# Substitutions in an antibody Fv against a nucleotidyltransferase domain

The binder covered a surface of helix, strand and loop, where exposed tyrosines lay among lysines and acidic residues. That surface belonged to a nucleotidyltransferase domain-containing protein from Ignavibacteriota. The structures were modeled rather than measured, so every effect on binding is a prediction.

Target: MVTEKEKILKFLNNNKLKLSQDFGVDKIGLFGSYLNNSQNENSDVDILIEVRKEFKKYNYYYELKKFLETNIDKEVDIVYKDAINPLINMEIQKDIVYV

Starting Fv: VH: EVQLVESGGGLIQPGGSLRLSCAASGLTLRSYIMSWVRQAPGKGLEWVSVILNPYQTNYADSVKGRFTISRDNSKNTLYLQMNSLRAEDTAVYYCARNGGEKASWGQGTLVTVSS VL: DIQMTQSPSSLSASVGDRVTITCQASQDNNQPANWYQQKPGKAPKLLIYDNNKLKTGVPSRFSGSGSGTDFTFTISSLQPEDIATYYCQQDEIPSMTFGQGTRLEIK

Structure prediction before any mutation:
Amino acid sequence: MVTEKEKILKFLNNNKLKLSQDFGVDKIGLFGSYLNNSQNENSDVDILIEVRKEFKKYNYYYELKKFLETNIDKEVDIVYKDAINPLINMEIQKDIVYV
Amino acid sequence: EVQLVESGGGLIQPGGSLRLSCAASGLTLRSYIMSWVRQAPGKGLEWVSVILNPYQTNYADSVKGRFTISRDNSKNTLYLQMNSLRAEDTAVYYCARNGGEKASWGQGTLVTVSS
Amino acid sequence: DIQMTQSPSSLSASVGDRVTITCQASQDNNQPANWYQQKPGKAPKLLIYDNNKLKTGVPSRFSGSGSGTDFTFTISSLQPEDIATYYCQQDEIPSMTFGQGTRLEIK
Repeated sequence: MVTEKEKILKFLNNNKLKLSQDFGVDKIGLFGSYLNNSQNENSDVDILIEVRKEFKKYNYYYELKKFLETNIDKEVDIVYKDAINPLINMEIQKDIVYV
Repeated sequence: EVQLVESGGGLIQPGGSLRLSCAASGLTLRSYIMSWVRQAPGKGLEWVSVILNPYQTNYADSVKGRFTISRDNSKNTLYLQMNSLRAEDTAVYYCARNGGEKASWGQGTLVTVSS
Repeated sequence: DIQMTQSPSSLSASVGDRVTITCQASQDNNQPANWYQQKPGKAPKLLIYDNNKLKTGVPSRFSGSGSGTDFTFTISSLQPEDIATYYCQQDEIPSMTFGQGTRLEIK
């Protein structure tokens, strides 16, 4: 049986080139309830990214969010690693899978 | 039709606290980057705070440690908790959706911090 | 920690004049500029985003350009309803910065 975690990770891995080319994504990882299989029907998919500086624009954020949500069929939270509180990043790094 | 309606402003003494609300209709707040922007009387626009998601918020240096941005998705409402208010916090506070073509603003709520 | 500096701070022009407002960022962060109009007692209204894109419903007399640190906003033929304060603005996730504003009046 394929879990939601496994479906999400496979999608991200299969699309690494597109994520890099179209959205400037250098690194991408899954964390939160979908990584831990503790999600419910109202849970967001939590994704941490590192992007090239020229892609840190609100329009790219919205286009990336739309791309991910359309393909994953879930609400997605996109978190920018280099613009996050260091303590929050430390907690995220305890339980994250990068693809 | 997109509508952002701010409330919760008023007159408060220095050191006091207020919570501003921004009720949204015609959009789902969790889908967008939301900001608070303020404007002191006769002055320009000053960005105050932004929320992208529950993990990622940011603040102007002038309010860091005193203000907290949050949202309640079940009520489709954005908040700004303002503590330790100072006279220089006196302004109209706008709730704004970031995002180019979809940029949207409320009409603002006045906060006056005065003895 | 980007600062946006607008020129001029205030401007008086006649109906039909070409009006130009400039904005300079303190450093090049590879970001475009957006331009807002604010009329007295009203919320700011986006006119131009991503340097040169008109928001839907904005008259074509408004335009913008720029790159690097230097950005320009133009009204090709000033109309009476264009009395307002104009702001340039940049985003970089997770923040934004406004210029100090340019008050435009009609003579």

Binder residues are marked HC (heavy chain) or LC (light chain), and unmarked residues belong to the target. Numbering is sequential along each chain. Each step modified the parent, the best design so far, which was replaced only when a variant improved on it.

## Step 1. HC S31D/K102R

Compared with the starting Fv, HC S31D/K102R was predicted to bind more tightly. In CDR-H1, serine had only grazed the target, whereas aspartate formed a salt bridge with K66, despite lying near acidic E69. In CDR-H3, lysine had made no steady contact, while arginine packed against Y62 and paired with E63. Either charge pair may have helped. This variant became the parent.

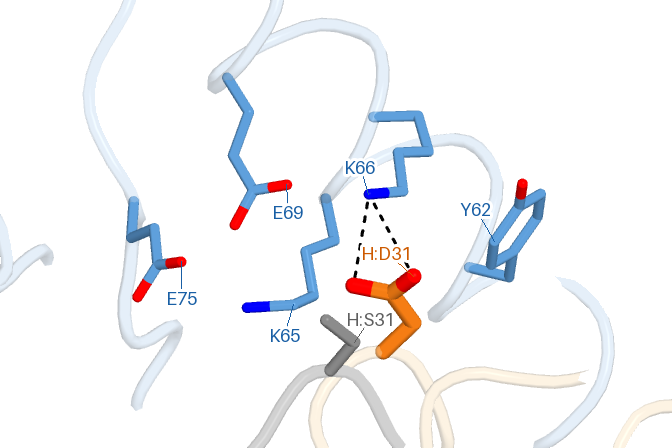
HC S31D near Y62, K65, K66 and E69, with the old side chain gray, the new one orange and target residues blue. Each close-up shows one of several predicted models, with close polar atoms joined by dashes; some don't hold up in repeat predictions, and the text doesn't count them.

## Step 2. LC D91N/I93V

In a word, the prediction for LC D91N/I93V was worse. Both CDR-L3 residues kept their packing partners, including Y58. The shorter valine, however, lacked the backbone hydrogen bond that LC I93 had made with K56, suggesting a less well seated loop.

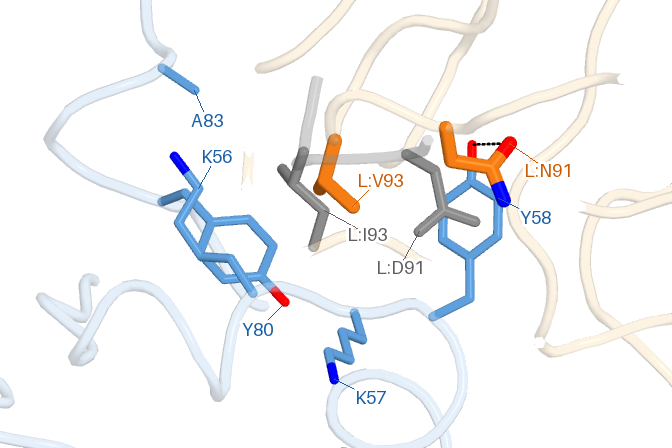
LC I93V and D91N beside K56, K57, Y58 and Y80.

## Step 3. HC D31T with LC Y49F

Here HC D31T with LC Y49F lowered predicted binding. Threonine rested against K65, giving up the contacts with Y62 and K66. Framework position LC 49 barely reached N59 with either ring, but neighboring LC D50 lost its salt bridge to K57. The lost charge pairs were a plausible cause.

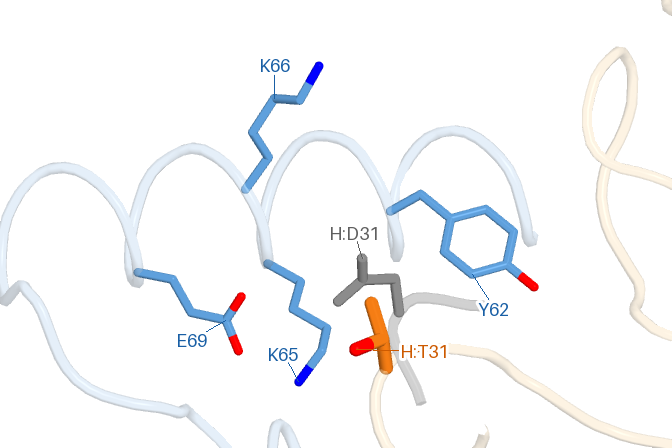
HC D31T among Y62, K65, K66 and E69.

## Step 4. HC N53H/Q56V

With HC N53H/Q56V, the modeled interface bound about as well as before. These CDR-H2 amides had hydrogen-bonded to the backbone of I78, Y80 and A83. Their replacements lost those bonds but both packed against V79, which may have compensated.

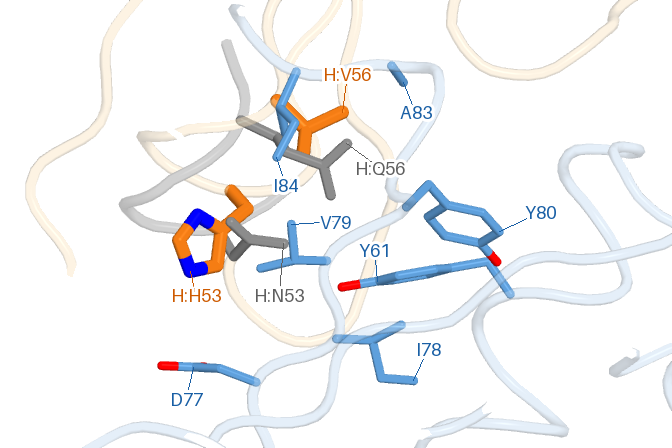
HC Q56V and N53H along D77, I78, V79 and Y80.

## Step 5. HC L52Y with LC S95L

The variant carrying HC L52Y and LC S95L was predicted to bind much like the parent. Tyrosine preserved leucine's packing against Y61 and Y80, so this CDR-H2 site apparently had room for a ring. Backbone hydrogen bonds from HC 52 to Y61 and from LC 95 to Y58 disappeared without a clear net cost.

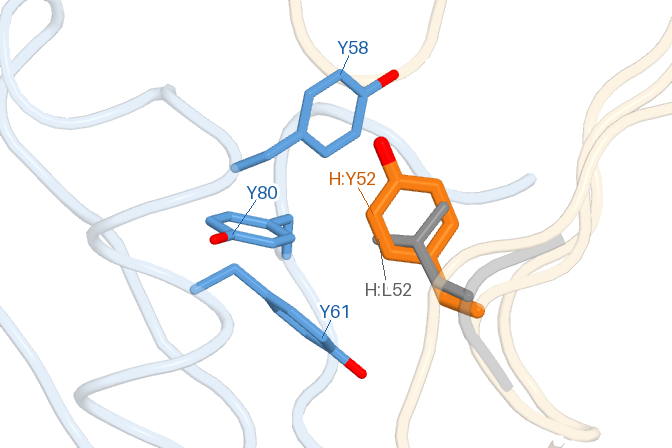
HC L52Y beside Y58, Y61 and Y80.

## Step 6. HC D31F with LC N29K

The computed verdict on HC D31F with LC N29K was neutral. Phenylalanine traded the K66 salt bridge for packing against Y62, K65 and K66, and a ring can lie well along lysine's hydrocarbon stem. In CDR-L1, the new lysine lost a backbone hydrogen bond to K53 and found no steady partner.

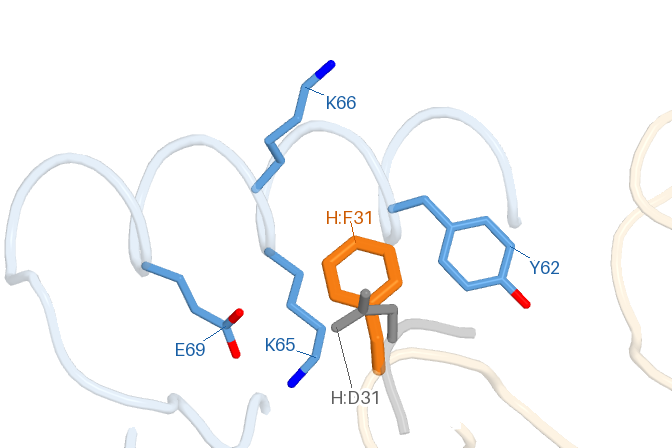
HC D31F facing Y62, K65 and K66.

## Step 7. HC D31N/Y55R

HC D31N/Y55R kept predicted binding steady. Asparagine packed against Y62 and K65 without bridging to K66, so that bridge again seemed dispensable. In CDR-H2, arginine replaced tyrosine's hydrogen bond to D46 with a salt bridge, retaining contact with F31 but leaving V79.

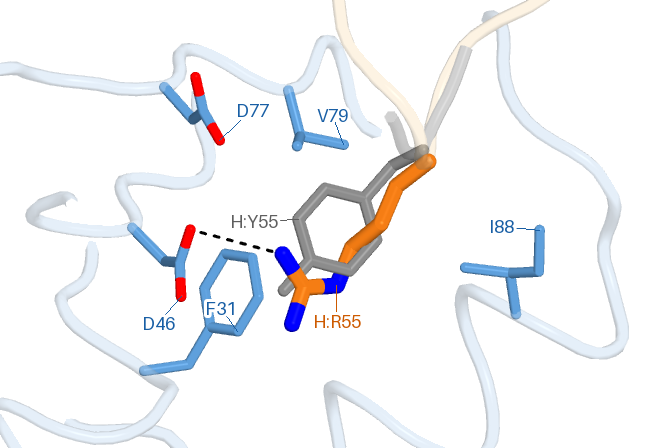
HC Y55R near F31, D46 and V79.

## Step 8. HC Q56E with LC N29Q

For HC Q56E with LC N29Q, the interface was expected to bind about the same. Glutamate, nearly glutamine's shape, kept the packing and the hydrogen bond to the Y80 backbone, though not the bond to A83. At LC 29, glutamine merely brushed K53, where asparagine had made a backbone hydrogen bond.

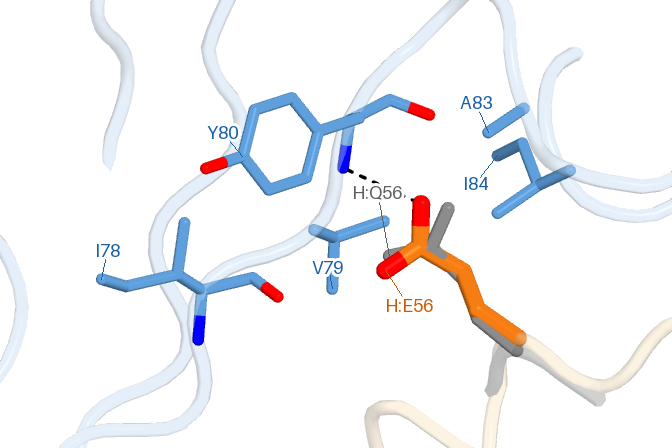
HC Q56E against V79, Y80, A83 and I84.

## Step 9. LC K55H/E92I

Set against the parent, LC K55H/E92I showed similar predicted binding. Position LC 55, in CDR-L2, had no steady contact before or after. Isoleucine at LC 92 abandoned glutamate's salt bridges to K53 and K56. Exposed charge pairs compete with water, which may explain why their loss mattered little.

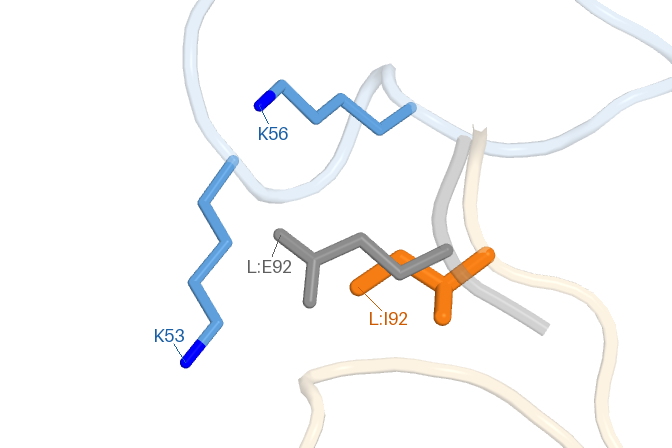
LC E92I near K53 and K56.

## Step 10. HC D31S/I33P/R102K with LC D91P

The prediction for HC D31S/I33P/R102K with LC D91P came down to one word: worse. Restoring the original serine and lysine removed the salt bridges to K66 and E63. Proline at HC 33 still packed against Y58 and Y61, but proline at LC 91 scarcely reached Y58. No single loss could be blamed.

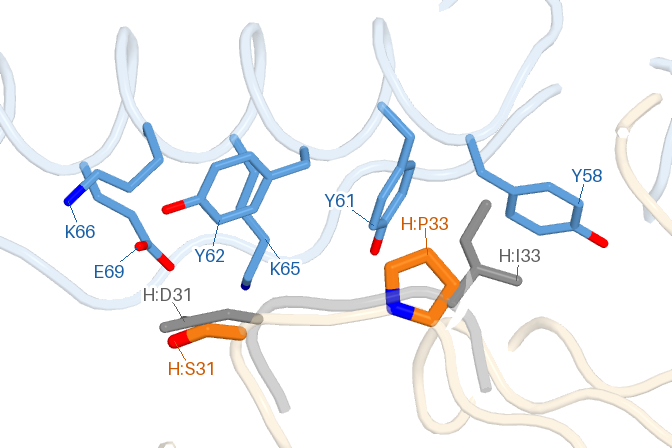
HC D31S and I33P beside Y58, Y61, Y62 and K66.

## Step 11. HC N98D with LC I93R

HC N98D with LC I93R reduced predicted binding. Aspartate in CDR-H3 kept asparagine's packing on Y58 and added hydrogen bonds to Y58 and Y62. Arginine still hydrogen-bonded to K56, but lost the backbone-to-backbone pairing and the packing against K57. A positive charge probably suited this lysine-rich loop poorly.

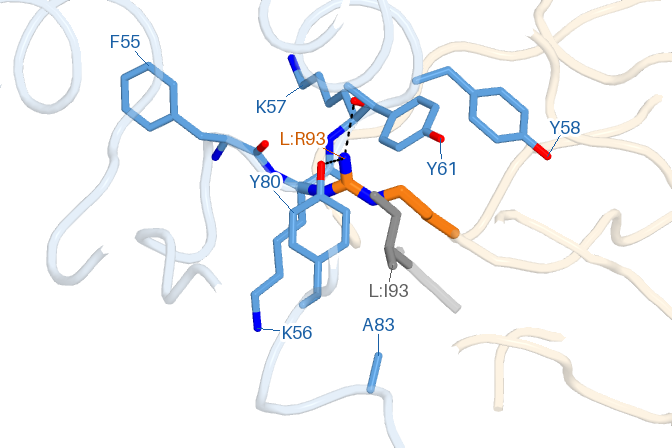
LC I93R among K56, K57, Y58 and Y80.

## Step 12. HC L52D/G99E

With HC L52D/G99E, the modeled interface bound far worse. Aspartate stayed against Y61 but lost leucine's contact with Y80. Glutamate packed against Y58, which glycine had only skimmed. Shielding carboxylates from water beside aromatic rings was a likely penalty, and replacing glycine may also have strained CDR-H3.

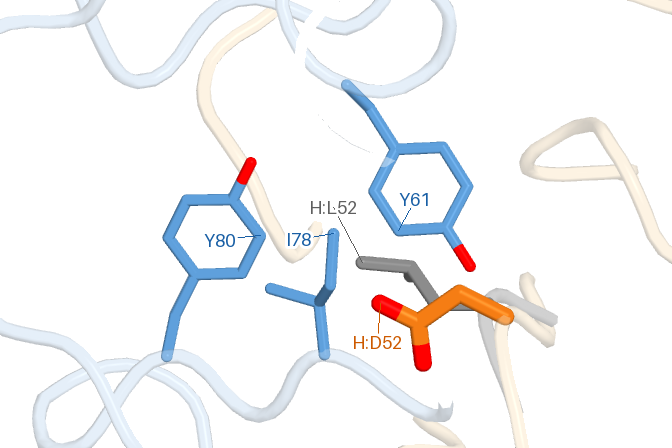
HC L52D near Y61, I78 and Y80.

## Step 13. HC Y55L with LC D91E

Relative to the parent, HC Y55L with LC D91E was predicted to bind more tightly. Leucine gave up the hydrogen bond to D46 but retained nonpolar F31 and V79 as partners. Glutamate packed against Y58, as aspartate had. Elsewhere, HC R102 gained a hydrogen bond to N59, and CDR-L1 packed against E54 and K57. The contacts did not reveal which substitution helped. This variant became the parent.

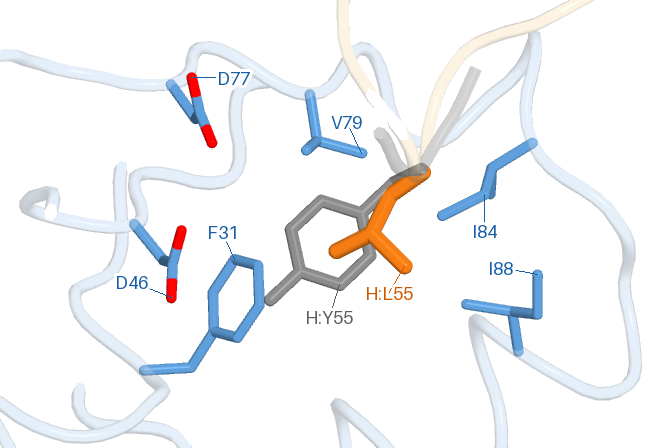
HC Y55L beside F31, D46 and V79.

## Step 14. LC N29D/I93M

In brief, LC N29D/I93M was predicted to be far worse. Position LC 29 remained barely in touch with K53. Methionine kept isoleucine's packing partners but lost the backbone pairing with K56, as valine and arginine had. Isoleucine's size and branching may have held the loop in place, although the contacts hardly explained so large a drop.

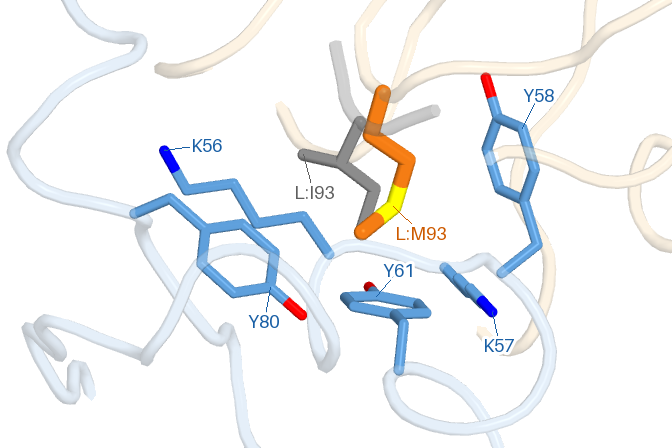
LC I93M among K56, Y58, Y61 and Y80.

## Step 15. HC I33A/N98P with LC P32D/S95R

Here HC I33A/N98P with LC P32D/S95R raised predicted binding. Alanine shed isoleucine's packing against Y61 and Y62, yet both new HC residues kept their packing on Y58 and their backbone hydrogen bonds to Y62. LC D32 formed a salt bridge with K57, where proline had only packed, while LC R95 lost serine's bond to Y58 and made no steady contact.

Nearby, HC L52 reached Y58 and the HC G99 backbone bonded to N59. The new charge pair, a closer fit or a stiffer CDR-H3 could each have contributed. This variant became the parent.

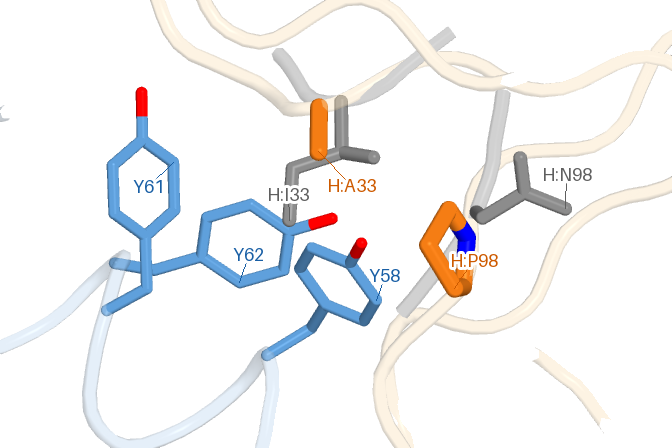
HC I33A and N98P against Y58, Y61 and Y62.

## Step 16. HC L52T/N53K/G100S/R102K

For HC L52T/N53K/G100S/R102K, the interface was computed to bind worse. Threonine lost Y58 and Y80, keeping only Y61, and HC K53 lacked asparagine's hydrogen bond to I78. Position HC 100 stayed peripheral. HC K102 held N59 and Y62 but not the E63 salt bridge. The losses at HC 52 and HC 102 echoed steps 12 and 10.

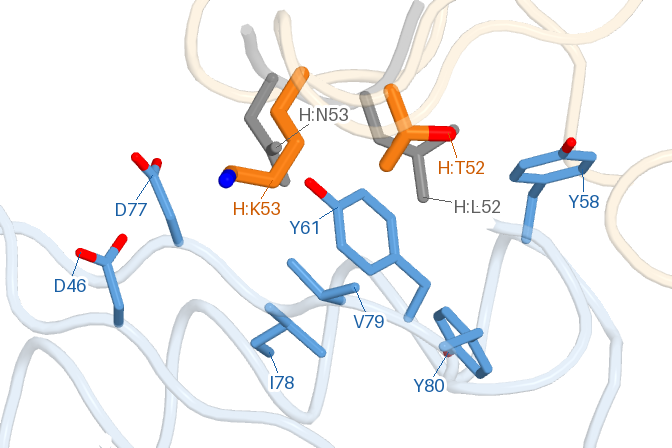
HC N53K and L52T near Y58, Y61, D77, I78 and Y80.

## Step 17. HC A33K/N53Y/R97K with LC I93V

Beside the parent, HC A33K/N53Y/R97K with LC I93V was predicted to bind far more weakly. The model could not place the Fv reliably, so no new contacts could be read. Lysine may have crowded the space that alanine had occupied between Y58 and Y62, and valine had already appeared in a weaker variant, but the cause remained uncertain.

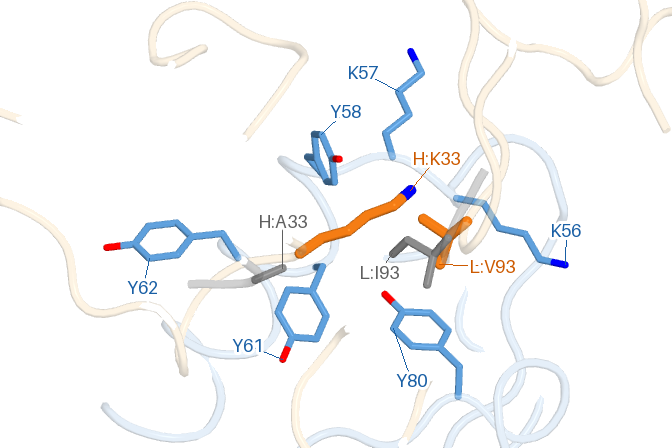
LC I93V and HC A33K with K56, K57, Y58, Y62 and Y80.

## Step 18. HC Q56W with LC N29Y

Summed up in a word, the prediction for HC Q56W with LC N29Y was neutral. Tryptophan kept glutamine's contacts and added packing on V79 and a hydrogen bond to the D82 backbone. Tyrosine packed against K53, previously only grazed. Backbone hydrogen bonds to Y62 and N59 were lost elsewhere, perhaps cancelling these gains.

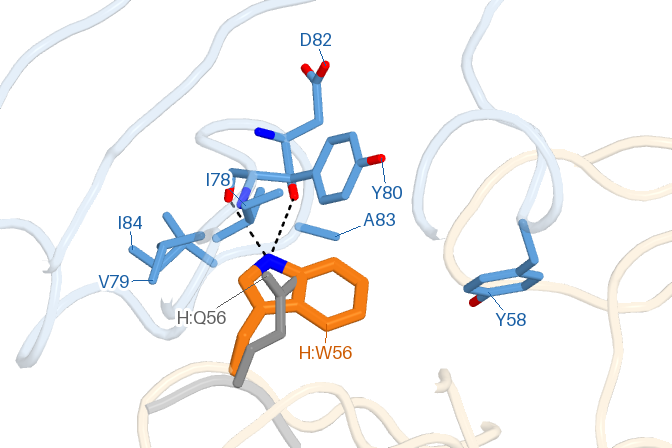
HC Q56W along V79, Y80, D82 and I84.

## What the target favored

The best design came from step 15 and carried HC S31D/I33A/Y55L/N98P/K102R with LC P32D/D91E/S95R. It was predicted to bind far better than the starting Fv, with a confidently modeled interface.

Final Fv: VH: EVQLVESGGGLIQPGGSLRLSCAASGLTLRDYAMSWVRQAPGKGLEWVSVILNPLQTNYADSVKGRFTISRDNSKNTLYLQMNSLRAEDTAVYYCARPGGERASWGQGTLVTVSS VL: DIQMTQSPSSLSASVGDRVTITCQASQDNNQDANWYQQKPGKAPKLLIYDNNKLKTGVPSRFSGSGSGTDFTFTISSLQPEDIATYYCQQEEIPRMTFGQGTRLEIK

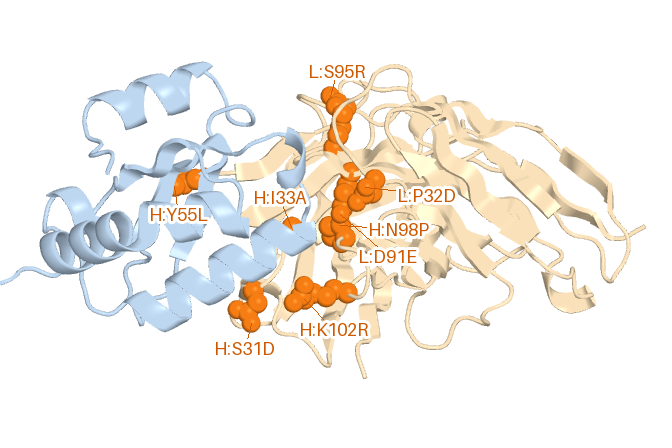
The final complex, with the target pale blue, the binder pale orange and side chains that differ from the start as orange spheres.

Because substitutions always came in groups, preferences at single positions remained inferences. The predictions favored a close fit around Y58, Y61, Y62 and Y80, with a large hydrophobic residue at HC 52, isoleucine at LC 93, and compact alanine and proline at HC 33 and HC 98. Leucine at HC 55 suited F31 and V79. Around this core, they favored arginine at HC 102 facing E63 and acidic residues at LC 32 and LC 50 facing K57.

HC 56 tolerated varied side chains, as did HC 31 to a lesser degree, and extra contacts alone did not ensure a gain. The predictions argued against small polar residues at HC 52, lysine at HC 33 or HC 102, glutamate at HC 99, and replacements at LC 93 that broke the backbone pairing with K56.